Scientist: The surface this nanobody covers is a patch of strands and neighbouring loops on small ribosomal subunit protein uS17 from Acaryochloris marina.

The target sequence is: MAIKERIGVVVSDKMDKTVVVAVSNRVPHKKYGKIVGQTRRYKAHDEENACHVGDRVRIRESRPLSRTKRWAVTDVLVAANRP

The starting nanobody is: QVQLVESGGGLVQPGGSLRLSCAASGFPFDRYIMNWVRQPPGKGLEWVSAITAKEGKTYYADSVEGRFTIIRDNDKKMVYLQMTSLKTEDTAVYYCARVFAGLLRDFRKRAYPEGQGTQVTVSS

This is the structural model for those sequences.
Amino acid sequence: MAIKERIGVVVSDKMDKTVVVAVSNRVPHKKYGKIVGQTRRYKAHDEENACHVGDRVRIRESRPLSRTKRWAVTDVLVAANRP
Amino acid sequence: QVQLVESGGGLVQPGGSLRLSCAASGFPFDRYIMNWVRQPPGKGLEWVSAITAKEGKTYYADSVEGRFTIIRDNDKKMVYLQMTSLKTEDTAVYYCARVFAGLLRDFRKRAYPEGQGTQVTVSS
């Protein structure tokens, strides 16, 4: 089985060593056939608190790090603009 | 485009010194642990050294500790490996590798080459 990966945007960095990443999927609308977005939120581990809100990141499925944390950030693909 | 470009390799006699350079671009360099790994002739990859993103803490494989020094310059987005007291066993292609700082405890296992490397040959 391949390890699952997701790409999303950090929407919360308020927790120690943990970020919340919003991952959007595009699916056809059943009634109209056009593409619509669905968004899921994942808690992901960030050992050095190196992610910031707005960053586009890759997360990878990992061993459970806590009861609700089964993902880890593996890359920052695009850093949010910050002064 | 993530790019890691290694340079500074060459032919040197045992006991000699070389300084390797790695130019990085296309990623937020200051959020990554930077590593050197090497591939000796006919062998697999061997982790050599690492330097952390924020505090600049350094780590070395036992085989090179005391002889090699890893240095980073975040302003220039450069990593260096200063090698001294070189031995024939240090002959290898040397690569730099990046690991996101959030993976601090796993960085040795995740440091994979992304560039073409630079050849170091230690021979009489």

How do the two meet?

Colleague: All the structures and binding effects here come from prediction, and none is measured. Numbering runs sequentially along each chain, without an antibody scheme. The target offers an acidic loop, Asp46, Glu47 and Glu48, followed by Ala50 and Cys51, and a strand from Ala72 to Val76. The binder's Phe100 rests against both regions, while its Tyr32 and Arg98 engage target Asp75.

Scientist: What does A101T do in the binder?

Colleague: It is predicted to boost binding. Ala101 only rests against target Glu48, whereas threonine keeps that contact and adds a hydrogen bond. A small hydroxyl donor suits an acidic neighbour, which probably explains the gain. Binder Arg105 also settles against target Glu47. This candidate becomes the parent, the design on which further substitutions are made.

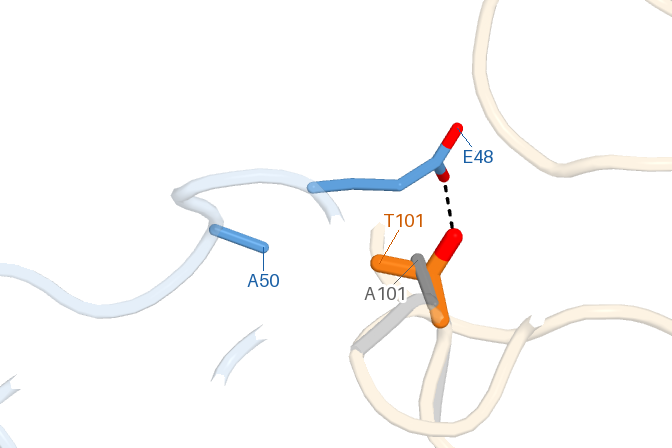
A101T is shown beside target Glu48 and Ala50, with the old side chain gray, the new one orange and target residues blue. In every panel, a dashed line is a polar contact in that particular model; the text counts only contacts that most of the models share.

Scientist: And G102Y, next door?

Colleague: The modelled interface deteriorates. The backbone of Gly102 hydrogen-bonds to the backbone of target Glu47, a close approach that may leave little room for an aromatic ring. The candidate has no reliable pose, so that is an inference from the parent, which stays.

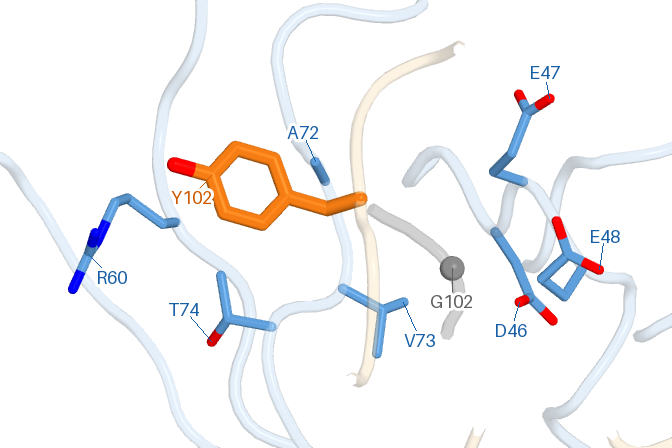
G102Y is shown among target Asp46 to Glu48, Arg60 and Ala72 to Thr74.

Scientist: How does G102M compare with the parent?

Colleague: It is predicted to diminish binding. Methionine's contacts are uncertain, but its flexibility apparently doesn't make it a substitute for glycine against target Glu47. Glycine also permits backbone angles that other residues disfavor, and the loop may need them.

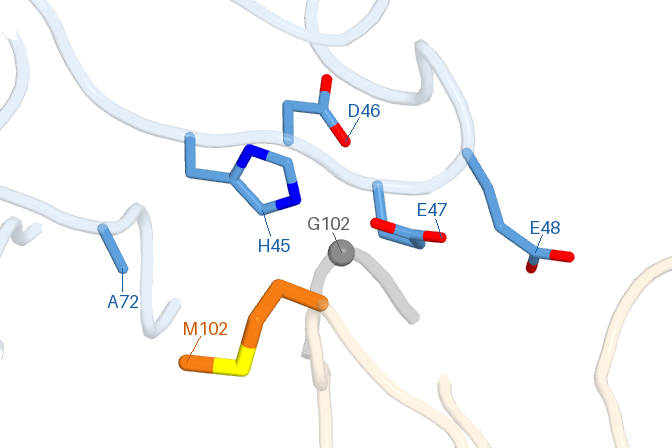
G102M is laid onto the parent's pose near target His45 to Glu48 and Ala72.

Scientist: What about T101G with G102F?

Colleague: Predicted binding falls. The pair removes the hydroxyl that bonds to target Glu48 and puts a ring where the binder approaches Glu47. Either could hurt, and no dependable pose emerges to show how.

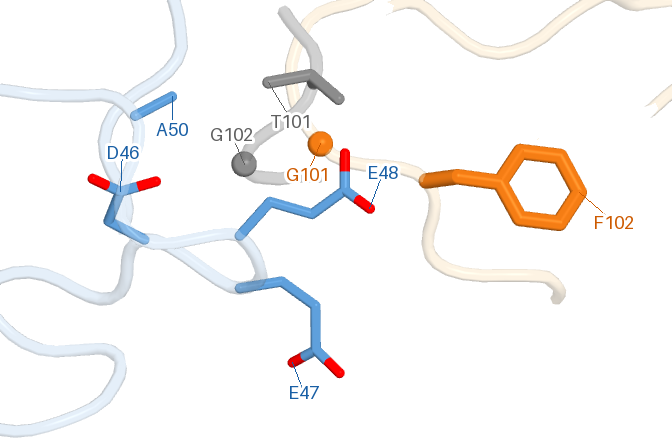
T101G and G102F are laid onto the parent's pose beside target Asp46 to Glu48 and Ala50.

Scientist: Suppose Y32W comes with G102D?

Colleague: The modelled interface deteriorates sharply. Tyr32 hydrogen-bonds to target Asp75 and the backbone of Val76, and tryptophan is larger and lacks its hydroxyl. Asp102 would bring negative charge toward the target's acidic loop. Both are plausible costs, though neither new side chain can be placed with confidence.

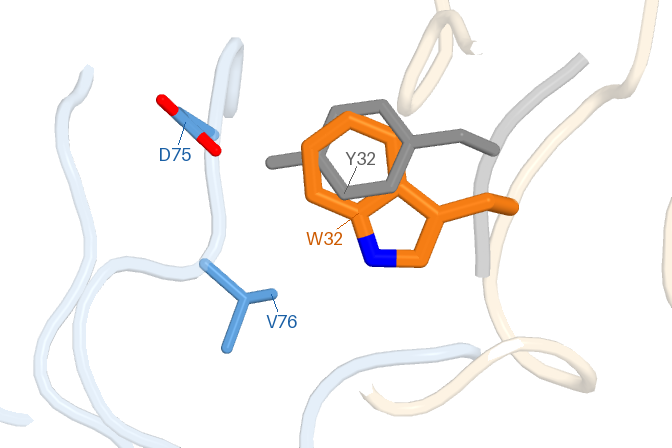
Y32W is shown with target Asp75 and Val76.

Scientist: How do T101H and R105Y fare together?

Colleague: They are predicted to diminish binding. In the parent, Thr101 bonds to target Glu48, and Arg105 lies against Glu47 and forms a salt bridge with it. Two rings may fit this loop less well, but their positions are unresolved and their effects can't be separated.

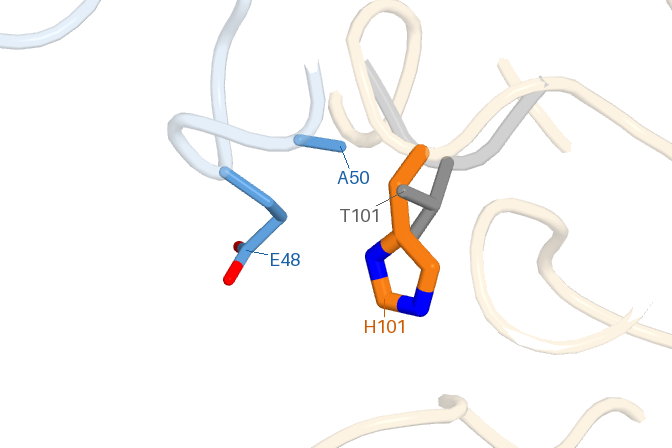
T101H is shown with target Glu48 and Ala50.

Scientist: And T101P with L103S?

Colleague: Here the modelled interface deteriorates. Proline cannot donate threonine's hydrogen bond to target Glu48 and restricts the backbone, while serine offers less nonpolar surface than Leu103 lays against target Thr74. Without a trustworthy pose, these remain possible causes.

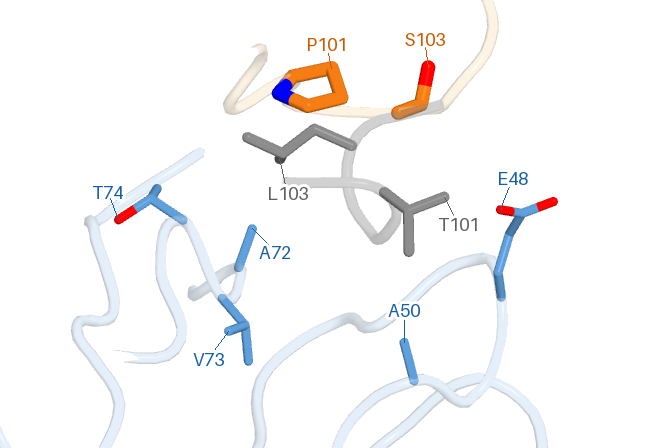
T101P and L103S are laid onto the parent's pose near target Glu48, Ala50 and Ala72 to Thr74.

Scientist: What happens with G102H alone?

Colleague: A large loss of binding is predicted. Histidine gets no reliable placement where glycine met the backbone of target Glu47. Since aromatic, flexible and polar replacements each fare poorly alone, the likely problem is making room for a side chain there.

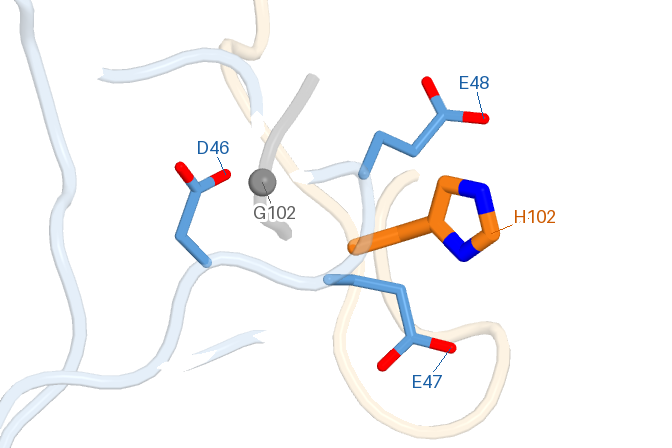
G102H is laid onto the parent's pose beside target Asp46, Glu47 and Glu48.

Scientist: What about F100Y and L103D?

Colleague: That pair is predicted to diminish binding. Phe100 nestles among target Asp46, Ala50, Cys51 and Val73 through Val76, where an added hydroxyl might lack space or a partner. Aspartate replaces the leucine on target Thr74 with a charge near an already acidic surface. The new arrangement is uncertain, so neither takes the blame alone.

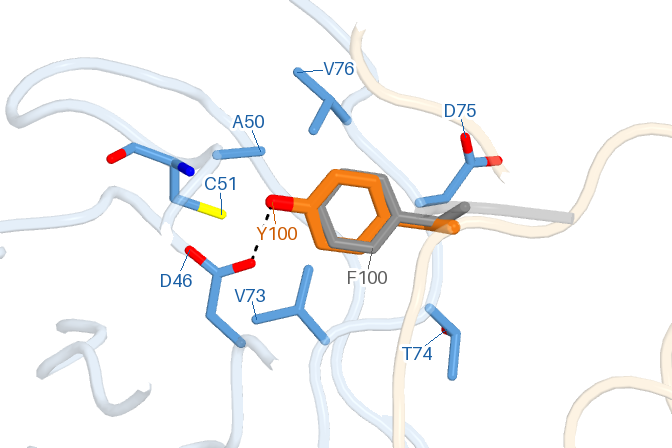
F100Y is shown among target Asp46, Ala50, Cys51 and Val73 to Val76.

Scientist: And T101I with R105Y?

Colleague: The modelled interface deteriorates. Isoleucine is branched like threonine but has no hydroxyl for target Glu48, and tyrosine may not fit against Glu47 as arginine does. The prediction gives no firm pose to test either idea.

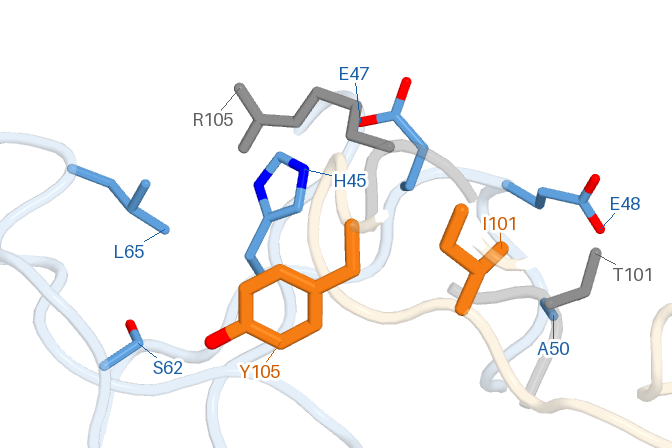
T101I and R105Y are shown with target residues including His45, Glu47, Glu48 and Ala50.

Scientist: How does P28Q with G102T turn out?

Colleague: Predicted binding drops steeply. Pro28 makes a nonpolar contact with target Val76, which polar glutamine may not reproduce. Threonine adds a branch right beside the backbone bond to target Glu47. Neither is reliably located, though the result fits the other Gly102 replacements.

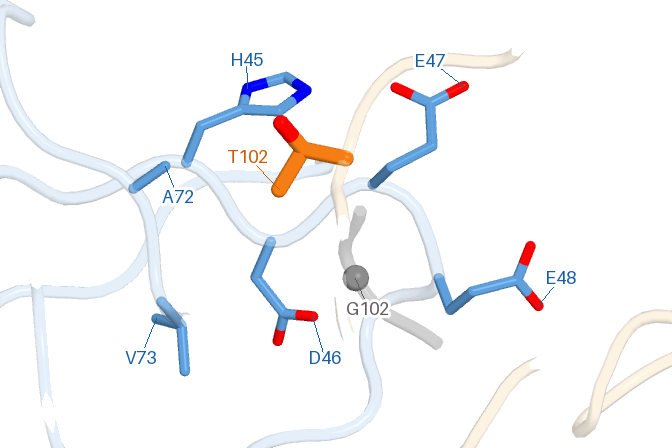
G102T is shown near target His45 to Glu48, Ala72 and Val73.

Scientist: What of T101G with R105S?

Colleague: Together they are predicted to diminish binding. Glycine has no side chain for target Glu48, and serine may be too short to take over arginine's contact with Glu47. The hold on both glutamates could loosen, although the new contacts are unknown.

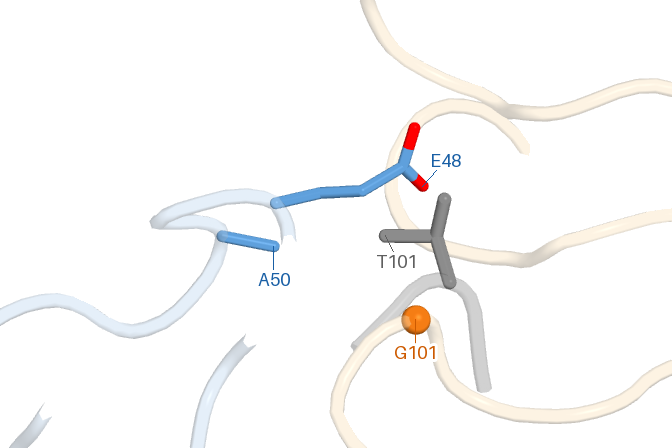
T101G is shown beside target Glu48 and Ala50.

Scientist: And R98Y with R105D?

Colleague: The modelled interface deteriorates, so the parent still carries only A101T. These arginines form salt bridges with target Asp75 and Glu47, respectively. Neither replacement can do that, and aspartate might repel Glu47, but there is no settled pose to confirm it.

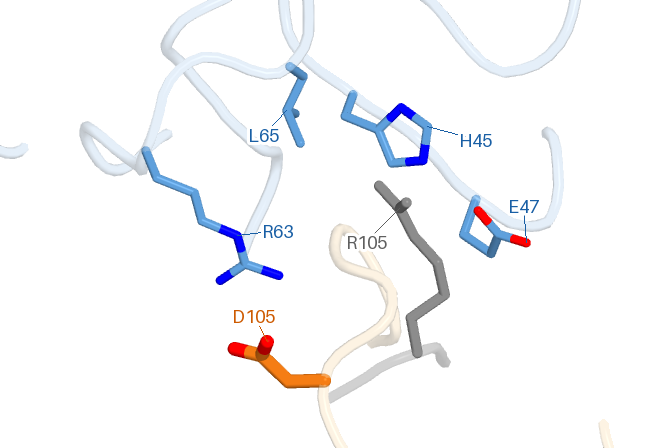
R105D is shown with target His45, Glu47, Arg63 and Leu65.

Scientist: What do R31I and R105N do?

Colleague: The modelled interface improves, and both join the parent. Arg31 gives up a hydrogen bond to the backbone of target Ala50 and a salt bridge with Asp55, while isoleucine fits against the nonpolar Ala50 and Val76. Asn105 stays in contact with target Glu47, exchanging the salt bridge for a hydrogen bond. A positive charge therefore seems dispensable at 105, though either substitution could be supplying the gain.

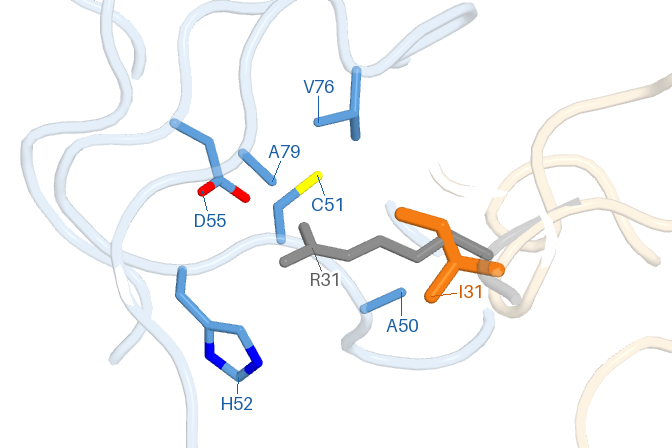
R31I is shown among target Ala50, Cys51, His52, Asp55, Val76 and Ala79.

Scientist: How about R110W with Y112V?

Colleague: This candidate is predicted to boost binding and becomes the parent. Binder Arg110 sits near target Arg60, positive against positive. Tryptophan removes that pairing and lies against Arg60 and Thr74, plausibly because a broad neutral ring suits an arginine's flat face. Neither Tyr112 nor Val112 makes a lasting target contact, so the contacts point to position 110 without ruling out a contribution from 112.

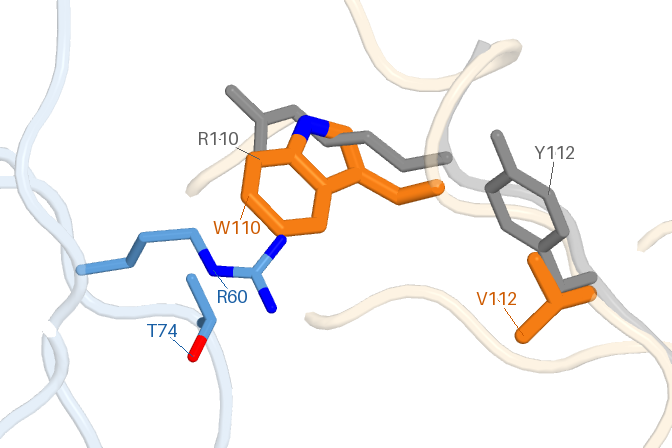
R110W and Y112V are shown with target Arg60 and Thr74.

Scientist: And T101A with W110R?

Colleague: The modelled interface deteriorates greatly, and the parent stays. Ala101 still touches target Glu48 but loses the hydrogen bond. Arg110 gives up the tryptophan's packing and again faces the like charge of target Arg60. This agrees with the earlier gains, without showing how the loss divides.

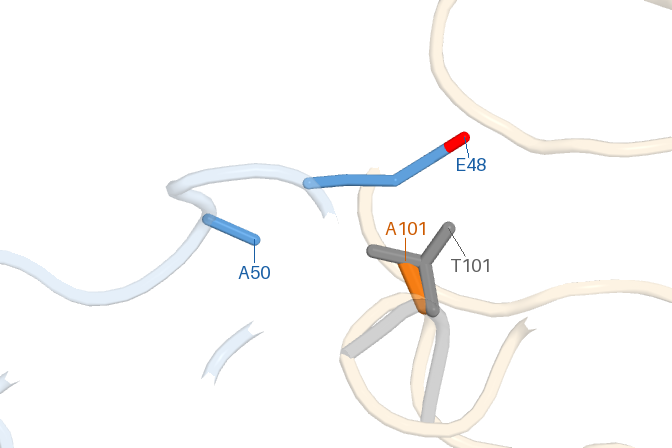
T101A is shown next to target Glu48 and Ala50.

Scientist: Which design is best overall?

Colleague: The one carrying R31I, A101T, R105N, R110W and Y112V. It is predicted to bind far better than the start, with moderate confidence in its modelled interface.

Its sequence is: QVQLVESGGGLVQPGGSLRLSCAASGFPFDIYIMNWVRQPPGKGLEWVSAITAKEGKTYYADSVEGRFTIIRDNDKKMVYLQMTSLKTEDTAVYYCARVFTGLLNDFRKWAVPEGQGTQVTVSS

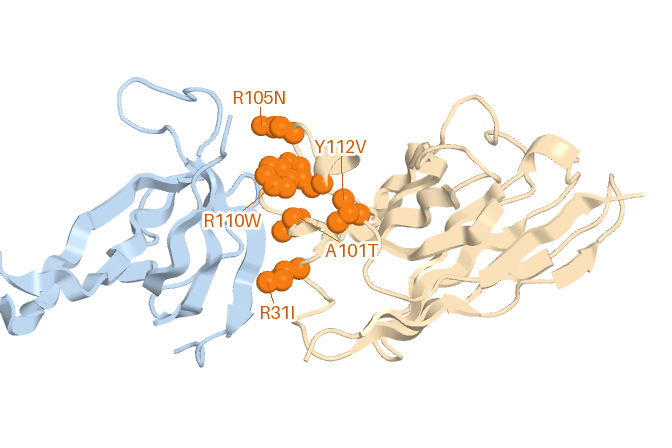
The whole final complex is shown with the target pale blue, the binder pale orange and side chains that differ from the start as orange spheres.

Scientist: So what does this target want from a binder?

Colleague: Along the target's acidic loop, the predictions favor compact hydrogen-bonding side chains: binder Thr101 for Glu48 and Asn105 for Glu47, with Gly102 letting the backbones meet. Binder Lys54 and Leu104 also lean on that loop. They favor nonpolar packing nearby, with binder Phe100 between loop and strand, Pro28 and Ile31 on target Val76, Leu103 on Thr74, and Trp110 on Arg60 and Thr74. Binder Tyr32 and Arg98 give target Asp75 a hydrogen-bond donor and an opposite charge.

The evidence is cleanest for Thr101 and Gly102, since the other positions change only in pairs or not at all. The predictions argue against a side chain at 102, losing the hydroxyl at 101 and, more tentatively, placing acidic residues near the acidic loop or a positive charge beside target Arg60.